Mutating an antibody Fv against a HicB-like antitoxin protein

The target was the HicB-like antitoxin of toxin-antitoxin system domain-containing protein, from Bacteria candidate phyla.

Target sequence: MKNKLSFYQIVVEPCEEGGFFATCPLLQGCHAEGETFGEAIDNIKDVIQAHLDVRQENGEIIPSIEFKSFPKINFQVLVPVR

Starting antibody, numbered sequentially along each chain: VH: QVQLVQSGAEVKKPGASVKVSCKAFGYNSTHHNMNWVRQAPGQGLEWVGWINPKDGSTRYAQKFQGRVTMTRDTSISTAYMELSRLRSDDTAVYYCARLSPVPSPRTGYYWGQGTMVTVSS VL: DIQMTQSPSSVSASVGDRVTIACQASQSISKFVNWYQQRPGKAPQLLIYKASTLYSGVPSRFSGSGSGTDFTLTINSLQPEDFATYYCQQNVGPDSTFGGGTKLEIK

A model of the two together, with the target as the first chain:
């Protein structure tokens, strides 16, 4: 069965020095950066997976959701206005 | 133009406490955890812990639990590490650092200049 | 705690040599290993992140590889400025950890 997902909220913020900072508040110490918004999201997804893998190896239960069809996912995108 | 500037060197006797400061320039210091890493003379790097400046939460290496306290003052963009009940083997350079598992060229990697703490009788 | 075991603890080599340094994590950390170079009296400087990505401004003679638990740093054609101590590091767990370091000395 490949229809299992775990949802984790992330926060992505632009940095004054350039680029983007991403965190996952539910996983202590989980963060990543990227030069672009998309890169920060891709990187934090990979870091979240590494945090979950460590927890599973330590015997922790990772919550998941089964589904028949892919759920809709909504986000907001930052776009400069000219 | 991100900089981390630490307080000056300190000499302490065993049993005393030391408080090292780290002032952040060039970024919003409430966004990123501030890590503390030490290095005894001739030895490797040893992670001490981090503080989340946004909410003040902390995580300490097990070796330092009960002896280290990390705090911050967001109004002056400064983080602090206080180590109590000092022993001679606490003699080390203490660094503050903004670390990341995935640093980027512009956002992710900065170390302070280090603060030498010497503990001698 | 995720332990990082680094080997060798020291290497003696000549300018022009190729050197490989290994780092092993006590559990899988995917590709989230950083490599640092440290010169005496200086703060560590980032060489490689995400196991194999060169940090900005790092010479191409440095390369990294690995995933899971086993990682390597390779320095091709050593230069005089490469004689320093090298550390691997992870911080994908709640704690961060460093390898014990590898001192690269001139033969």
């Amino acid at each position: 069965m490949k229809n299992k997902l775990s949802f984790y909220q992330i926060v992505v913020e632009p940095c004054e020095e350039g680029g983007f900072f991403a965190t996952c508040p539910l996983l202590q110490g989980c963060h990543a950066e990227g030069e672009t918004f998309g890169e920060a999201i891709d990187n934090i997804k990979d870091v979240i997976q590494a945090h979950l893998d460590v927890r599973q190896e330590n015997g922790e239960i990772i919550p998941s959701i089964e589904f028949k069809s892919f759920p809709k996912i909504n986000f907001q995108v930052l776009v400069p206005v000219r | 133009q991100v900089q981390l500037v630490q307080s000056g060197a300190e000499v302490k006797k065993p049993g005393a406490s030391v408080k090292v400061s780290c002032k952040a320039f060039g970024y919003n210091s409430t966004h990123h955890n501030m890590n503390w890493v030490r290095q005894a003379p001739g030895q490797g790097l040893e992670w001490v812990g981090w503080i989340n400046p946004k909410d003040g939460s902390t995580r300490y290496a097990q070796k330092f639990q009960g002896r280290v306290t990390m705090t911050r003052d967001t109004s002056i963009s400064t983080a602090y590490m206080e180590l109590s009940r000092l022993r001679s083997d606490d003699t080390a350079v203490y660094y503050c650092a903004r670390l990341s598992p995935v640093p980027s060229p512009r956002t992710g990697y900065y170390w302070g200049q280090g603060t030498m703490v010497t503990v001698s009788s | 705690d995720i332990q990082m075991t680094q080997s060798p603890s020291s290497v003696s080599a000549s300018v022009g040599d190729r050197v490989t340094i290994a780092c092993q994590a006590s559990q899988s950390i995917s590709k989230f290993v950083n490599w640092y170079q440290q010169r005496p009296g200086k703060a560590p400087q980032l060489l490689i992140y995400k196991a194999s990505t060169l940090y900005s401004g790092v010479p191409s003679r440095f390369s990294g590889s690995g995933s899971g638990t086993d990682f390597t740093l390779t320095i091709n054609s050593l230069q005089p400025e490469d004689f320093a101590t090298y550390y691997c590091q992870q911080n994908v767990g709640p704690d961060s950890t460093f390898g014990g370091g590898t001192k690269l000395e001139i033969k």

All structures and binding changes described here were predicted by computation, not measured.

In round 1, the model suggested that heavy-chain R106S may make the antibody bind more strongly than the starting design. In CDR-H3, Arg106 had rested against target Gly18 and Glu35, holding the latter through a salt bridge and a backbone hydrogen bond. Serine kept the Gly18 contact and the backbone bond, and replaced the salt bridge with a hydrogen bond. A short polar side chain probably fitted here better than a long charged one. This variant became the template, the best design so far and the base for further mutation.

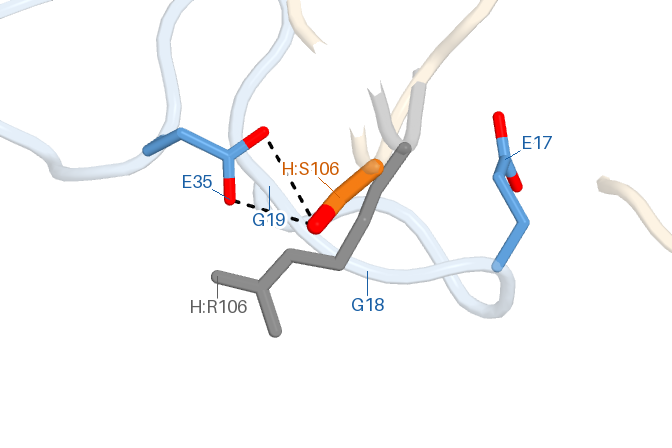
Heavy-chain R106S, with the old side chain in gray, the new one in orange and target Glu17, Gly18, Gly19 and Glu35 in blue. These views use one predicted model apiece and draw its polar contacts as dashes; the text counts only contacts that most of the models share.

Round 2 tested heavy-chain V102K, and the computed verdict was strongly destabilizing for binding. Val102 in CDR-H3 had nestled against target Ala32 and Asn43. Lysine lost Ala32, although it hydrogen-bonded to Asn43 and formed a salt bridge with target Asp46, as did light-chain Lys50. The charge pairs apparently could not replace the fit of a compact hydrophobic residue, so valine stayed.

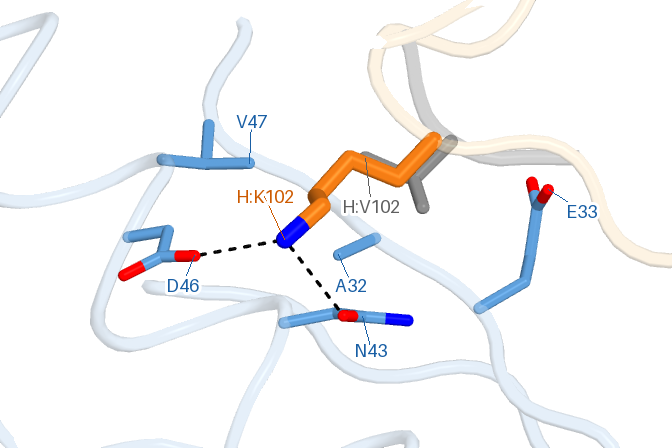
Heavy-chain V102K with target Ala32, Glu33, Asn43, Asp46 and Val47.

The round 3 variant, heavy-chain P101Y/light-chain S28H, was predicted to bind less strongly than the template. Tyr101 in CDR-H3 met target His31 and Val47 just as proline had, so its large ring found no new partner. In CDR-L1, His28 lost the serine's faint contact with target Val54 and Glu57. This round alone could not separate the two effects, and neither mutation was kept.

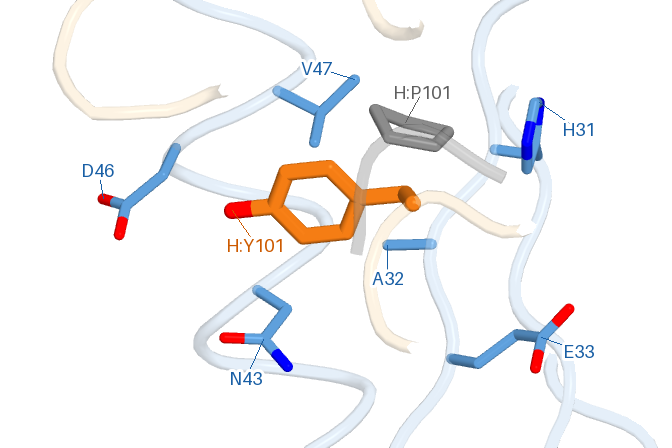
Heavy-chain P101Y with target His31, Ala32, Glu33, Asn43, Asp46 and Val47.

In round 4, the model estimated that heavy-chain S57D boosted binding. Ser57 in CDR-H2 had made no lasting contact, whereas aspartate hydrogen-bonded to target Gln28. Heavy-chain Arg59 also bonded to that glutamine, as it had in the starting design, and light-chain Gln27 came against target Glu57. A carboxylate readily accepts hydrogen bonds from a glutamine amide, which may have helped secure this target loop. S57D joined R106S in the template.

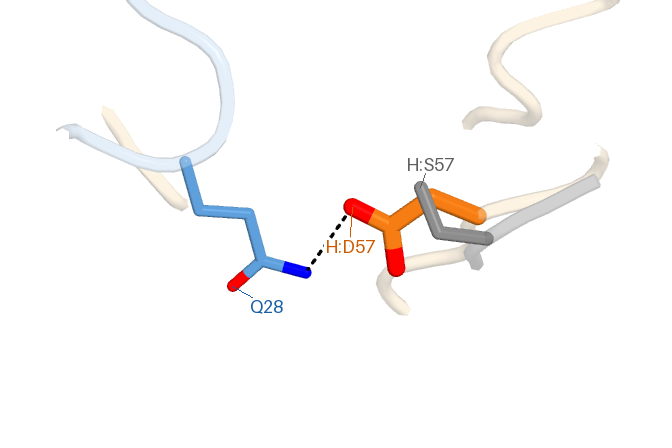
Heavy-chain S57D with target Gln28.

Round 5 tried light-chain S28H alone, and the antibody was expected to stick just as before. In this template, serine and histidine alike made a backbone hydrogen bond with target Glu57, so the side chain seemed to matter little, and serine remained. The result pointed to heavy-chain P101Y as the likelier cause of the loss in round 3, though the template had changed in between.

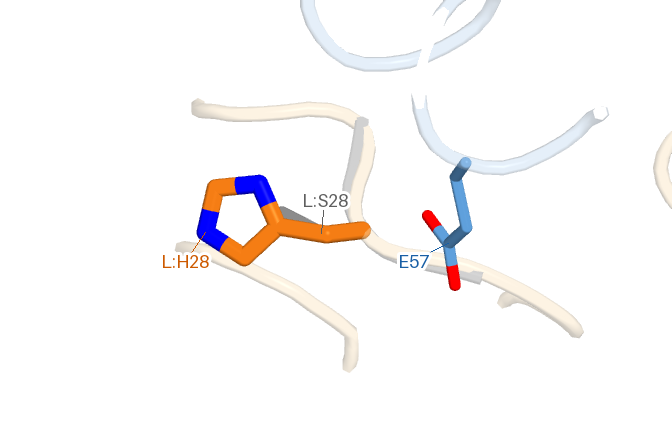
Light-chain S28H with target Glu57.

Relative to the template, heavy-chain S106Y in round 6 greatly weakened the predicted association. Tyrosine lay against target Gly18 and Glu35 but lacked the serine's hydrogen bonds to Glu35. Heavy-chain Ser104 also lost its bond to that glutamate, and heavy-chain Val102 left target Ala32. The rigid ring probably disturbed CDR-H3 in a way that flexible arginine and small serine had not. Serine was retained.

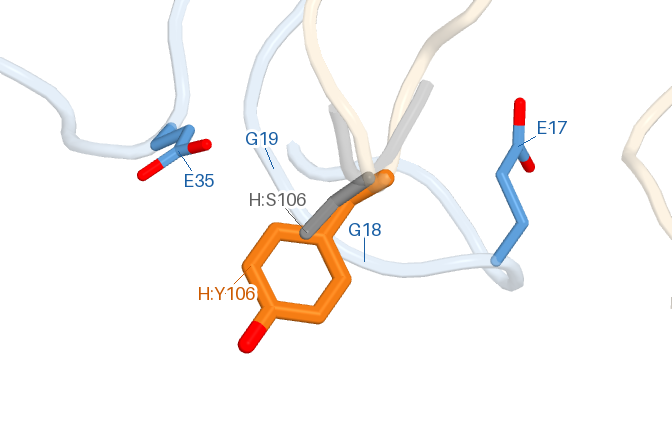
Heavy-chain S106Y with target Glu17, Gly18, Gly19 and Glu35.

The prediction in round 7 was that heavy-chain S104A may leave the antibody about as potent a binder as the template. Alanine gave up the hydrogen bond to target Glu35, but still touched Gly34 and Glu35 and also reached target Glu33. Light-chain Gln27 lost contact with target Glu57. The hydroxyl at this CDR-H3 position looked dispensable, but with no gain the template stood.

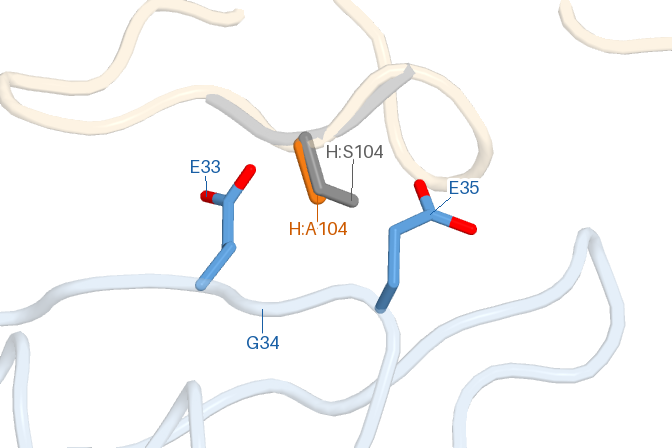
Heavy-chain S104A with target Glu33, Gly34 and Glu35.

Round 8 introduced heavy-chain G108R, which was computed to destabilize binding. Gly108 in CDR-H3 had only grazed target Glu33, and arginine found no stable partner on the target, although light-chain Gln27 gained a hydrogen bond to target Glu57. These contacts did not explain the loss. Glycine may have allowed a loop shape that a large residue could not, and it was kept.

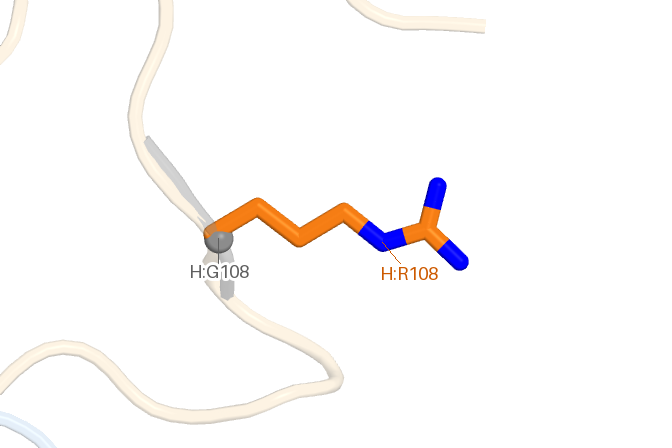
Heavy-chain G108R, with no target residue near enough to be drawn.

The heavy-chain R98A variant of round 9 was predicted to bind far less strongly than the template. Arg98, at the base of CDR-H3, had formed a salt bridge with target Glu17 that alanine could not make. The antibody shifted, separating heavy-chain Val2 from target Glu17 and heavy-chain His31 from target Glu13. Light-chain Phe32, Lys50 and Val92 picked up target Asn43, Glu39 and Val47, respectively, without making up the loss. The arginine appeared to anchor the whole binding orientation, and it stayed.

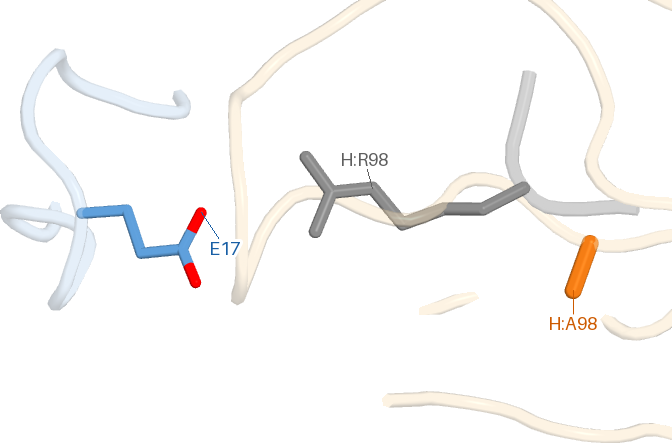
Heavy-chain R98A with target Glu17.

For round 10, the model estimated that heavy-chain N33F/P101V improved binding. In CDR-H1, Asn33 had merely brushed target Gly29, while phenylalanine settled against target Phe21, Gly29 and His31, a patch whose aromatic rings suit another ring. In CDR-H3, Val101 kept the contacts with target His31 and Val47 and added a backbone hydrogen bond to that histidine, plausibly because valine has the backbone NH that proline lacks, without the bulk of tyrosine.

Nearby, heavy-chain His32 gained a hydrogen bond to target Glu17, heavy-chain His31 left target Phe21, and heavy-chain Ser100 exchanged its hydrogen bond to target Glu33 for simple packing. Neither mutation was tested alone, so the credit belonged to the pair, and both entered the template.

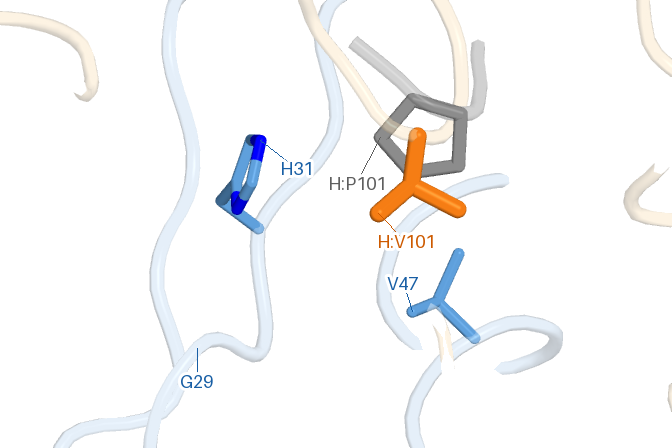
Heavy-chain P101V with target Gly29, His31 and Val47.

With light-chain V92L in round 11, the antibody was expected to hold on about as tightly as before. Leucine in CDR-L3 kept valine's contacts with Ala50 and His51 on the target helix and added a backbone hydrogen bond to His51. Light-chain Pro94 reached target Gln28, but light-chain Ile2 lost target Val54. Either aliphatic side chain seemed to serve, and valine remained.

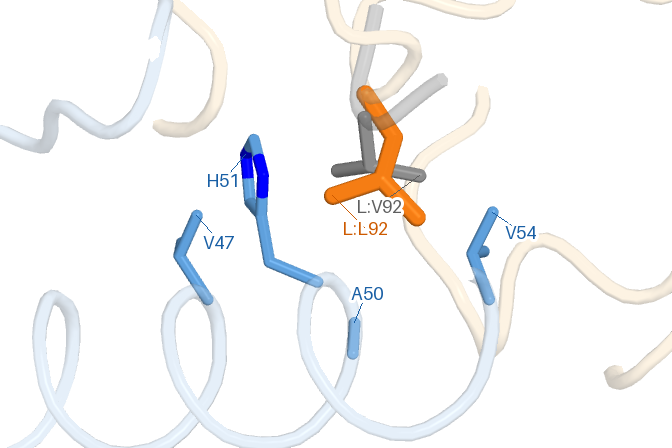
Light-chain V92L with target Val47, Ala50, His51 and Val54.

Compared with the template, heavy-chain P103H in round 12 left the modelled association essentially unaltered. Both residues only skimmed target Glu33. Elsewhere in CDR-H3, Ser104 gained hydrogen bonds to target Glu33 and Gly34, and Thr107 to target Gly18, while Val101 lost its bond to target His31. These changes may have offset one another, and the mutation was not carried forward.

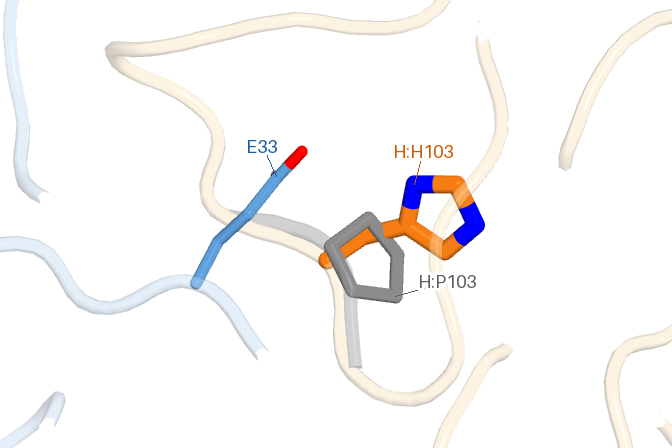
Heavy-chain P103H with target Glu33.

In round 13, the calculation indicated that heavy-chain H32K may give binding potency similar to the template's. His32 in CDR-H1 had touched target Phe21 and Glu33 and hydrogen-bonded to target Glu17 and Glu33. Lysine preserved the packing but replaced those bonds with a salt bridge to Glu33, and heavy-chain Ser100 regained its bond to the same glutamate. It looked like an even trade, so histidine stayed.

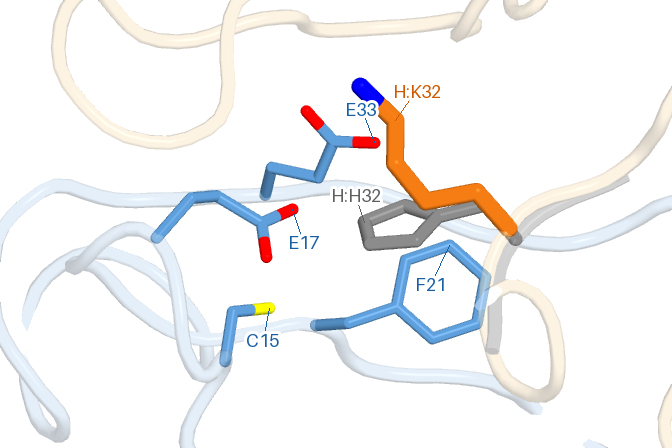
Heavy-chain H32K with target Cys15, Glu17, Phe21 and Glu33.

Round 14 tested heavy-chain H32Y, and the computed verdict was roughly neutral. Tyrosine spread across target Cys15, Glu17, Phe21 and Glu33, keeping the hydrogen bond to Glu17 but not that to Glu33. Meanwhile, heavy-chain Val2 and Thr107 lost target Glu17 and Cys15, respectively. The larger ring seemed mostly to take over surface that its neighbors had covered, and the template was unchanged.

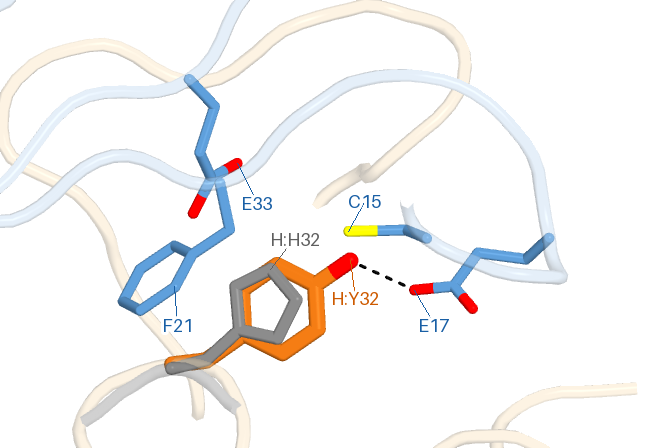
Heavy-chain H32Y with target Cys15, Glu17, Phe21 and Glu33.

The round 15 variant, heavy-chain P105K, was predicted to bind about as strongly as the template. Pro105 in CDR-H3 had leaned on target Glu35, and lysine made a backbone hydrogen bond to it instead. No salt bridge formed, a reminder that opposite charges placed near each other need not pair. Proline was retained.

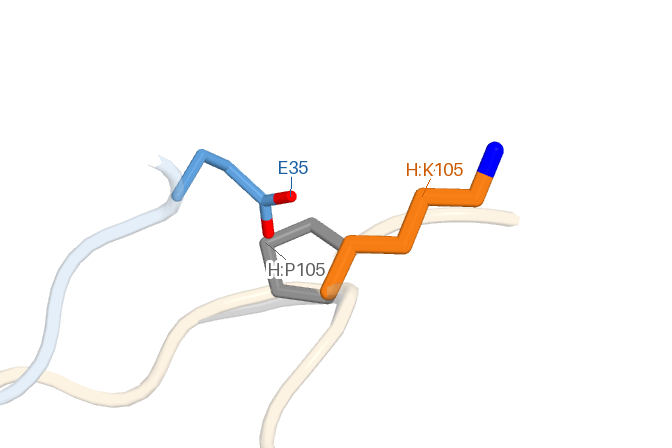
Heavy-chain P105K with target Glu35.

In round 16, the model estimated that heavy-chain H31Y made little difference to binding. This CDR-H1 histidine had touched and hydrogen-bonded to target Glu13. Tyrosine instead lay against target Cys15 and Phe21, bonding to target Glu17 and the backbone of Glu16. The new contacts apparently only compensated for leaving Glu13, and the mutation was set aside.

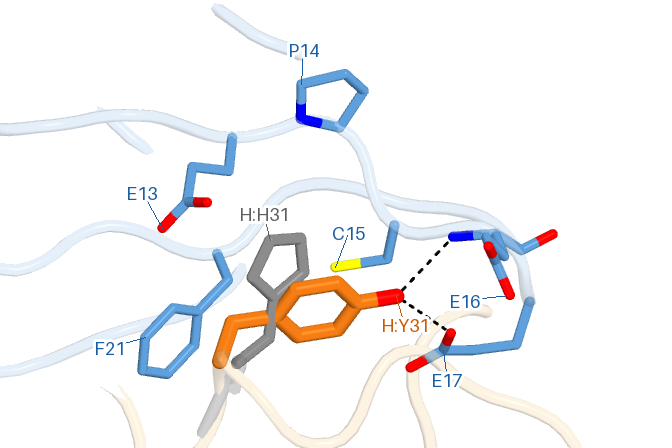
Heavy-chain H31Y with target Glu13, Pro14, Cys15, Glu16, Glu17 and Phe21.

Put simply, heavy-chain S100I in round 17 was expected to make the antibody stick less tightly. Isoleucine contacted target Glu33 as serine had, but heavy-chain His32 and Val101 lost their hydrogen bonds to target Glu17 and His31, respectively, and heavy-chain Val102 left target Ala32. Gains elsewhere, including light-chain hydrogen bonds to target Glu57 and Asn58, did not compensate. The branched side chain probably crowded this part of CDR-H3, so serine stayed.

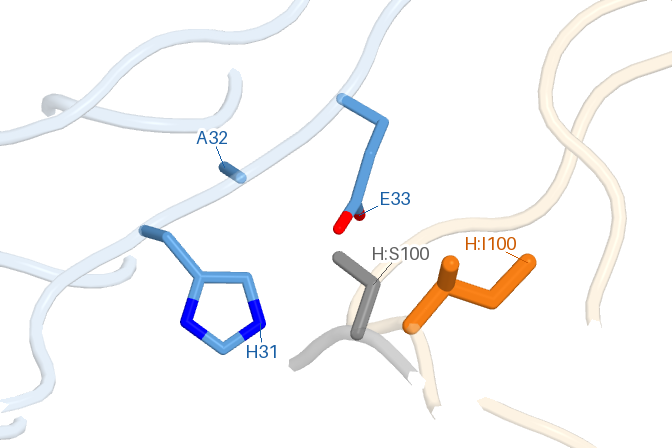
Heavy-chain S100I with target His31, Ala32 and Glu33.

Relative to the template, heavy-chain F33Y in round 18 hardly altered the predicted association. Tyrosine covered target Phe21, Gly29 and His31 like phenylalanine and added a hydrogen bond to the Gly29 backbone. That bond may only have repaid the cost of taking the hydroxyl out of water. Phenylalanine was kept.

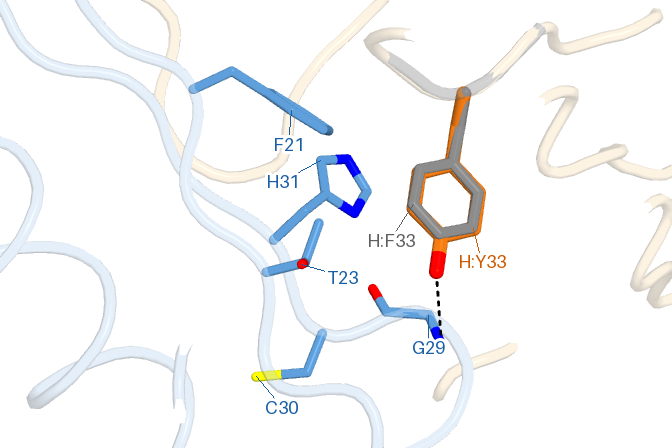
Heavy-chain F33Y with target Phe21, Thr23, Gly29, Cys30 and His31.

The best design overall was the template from round 10, carrying heavy-chain N33F/S57D/P101V/R106S and an unchanged light chain. It was predicted to bind far better than the starting design, and its interface was modelled with confidence.

Final sequence: VH: QVQLVQSGAEVKKPGASVKVSCKAFGYNSTHHFMNWVRQAPGQGLEWVGWINPKDGDTRYAQKFQGRVTMTRDTSISTAYMELSRLRSDDTAVYYCARLSVVPSPSTGYYWGQGTMVTVSS VL: DIQMTQSPSSVSASVGDRVTIACQASQSISKFVNWYQQRPGKAPQLLIYKASTLYSGVPSRFSGSGSGTDFTLTINSLQPEDFATYYCQQNVGPDSTFGGGTKLEIK

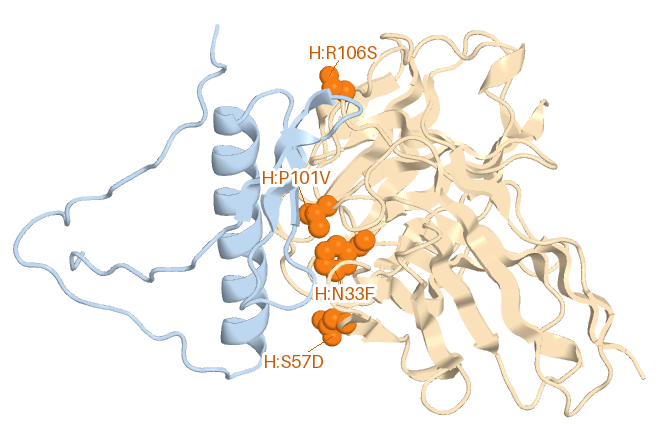
The whole final complex, with the target in pale blue, the antibody in pale orange and the side chains that differ from the start as orange spheres.

Against this target, the predictions favored a CDR-H3 with compact side chains lying along the target from His31 to Glu35. That meant serine at heavy-chain 100 and 106, valine at 101 and 102, serine or alanine at 104, and glycine at 108, with heavy-chain Arg98 anchoring the loop to target Glu17. They also favored heavy-chain Asp57 as a partner for target Gln28 and, together with heavy-chain Val101, an aromatic ring at heavy-chain 33 over target Phe21, Gly29 and His31. The target helix was met by hydrophobic residues, including light-chain Phe32 and valine or leucine at light-chain 92. Heavy-chain 31, 32, 103 and 105 and light-chain 28 tolerated the replacements tried, without benefit.

The predictions disfavored removing heavy-chain Arg98 and placing bulky side chains at heavy-chain 100, 102, 106, 108 and probably 101. Although the site was rich in acidic residues, no added lysine or arginine improved predicted binding, which suggested that close fit and well-placed polar contacts mattered more than extra positive charge.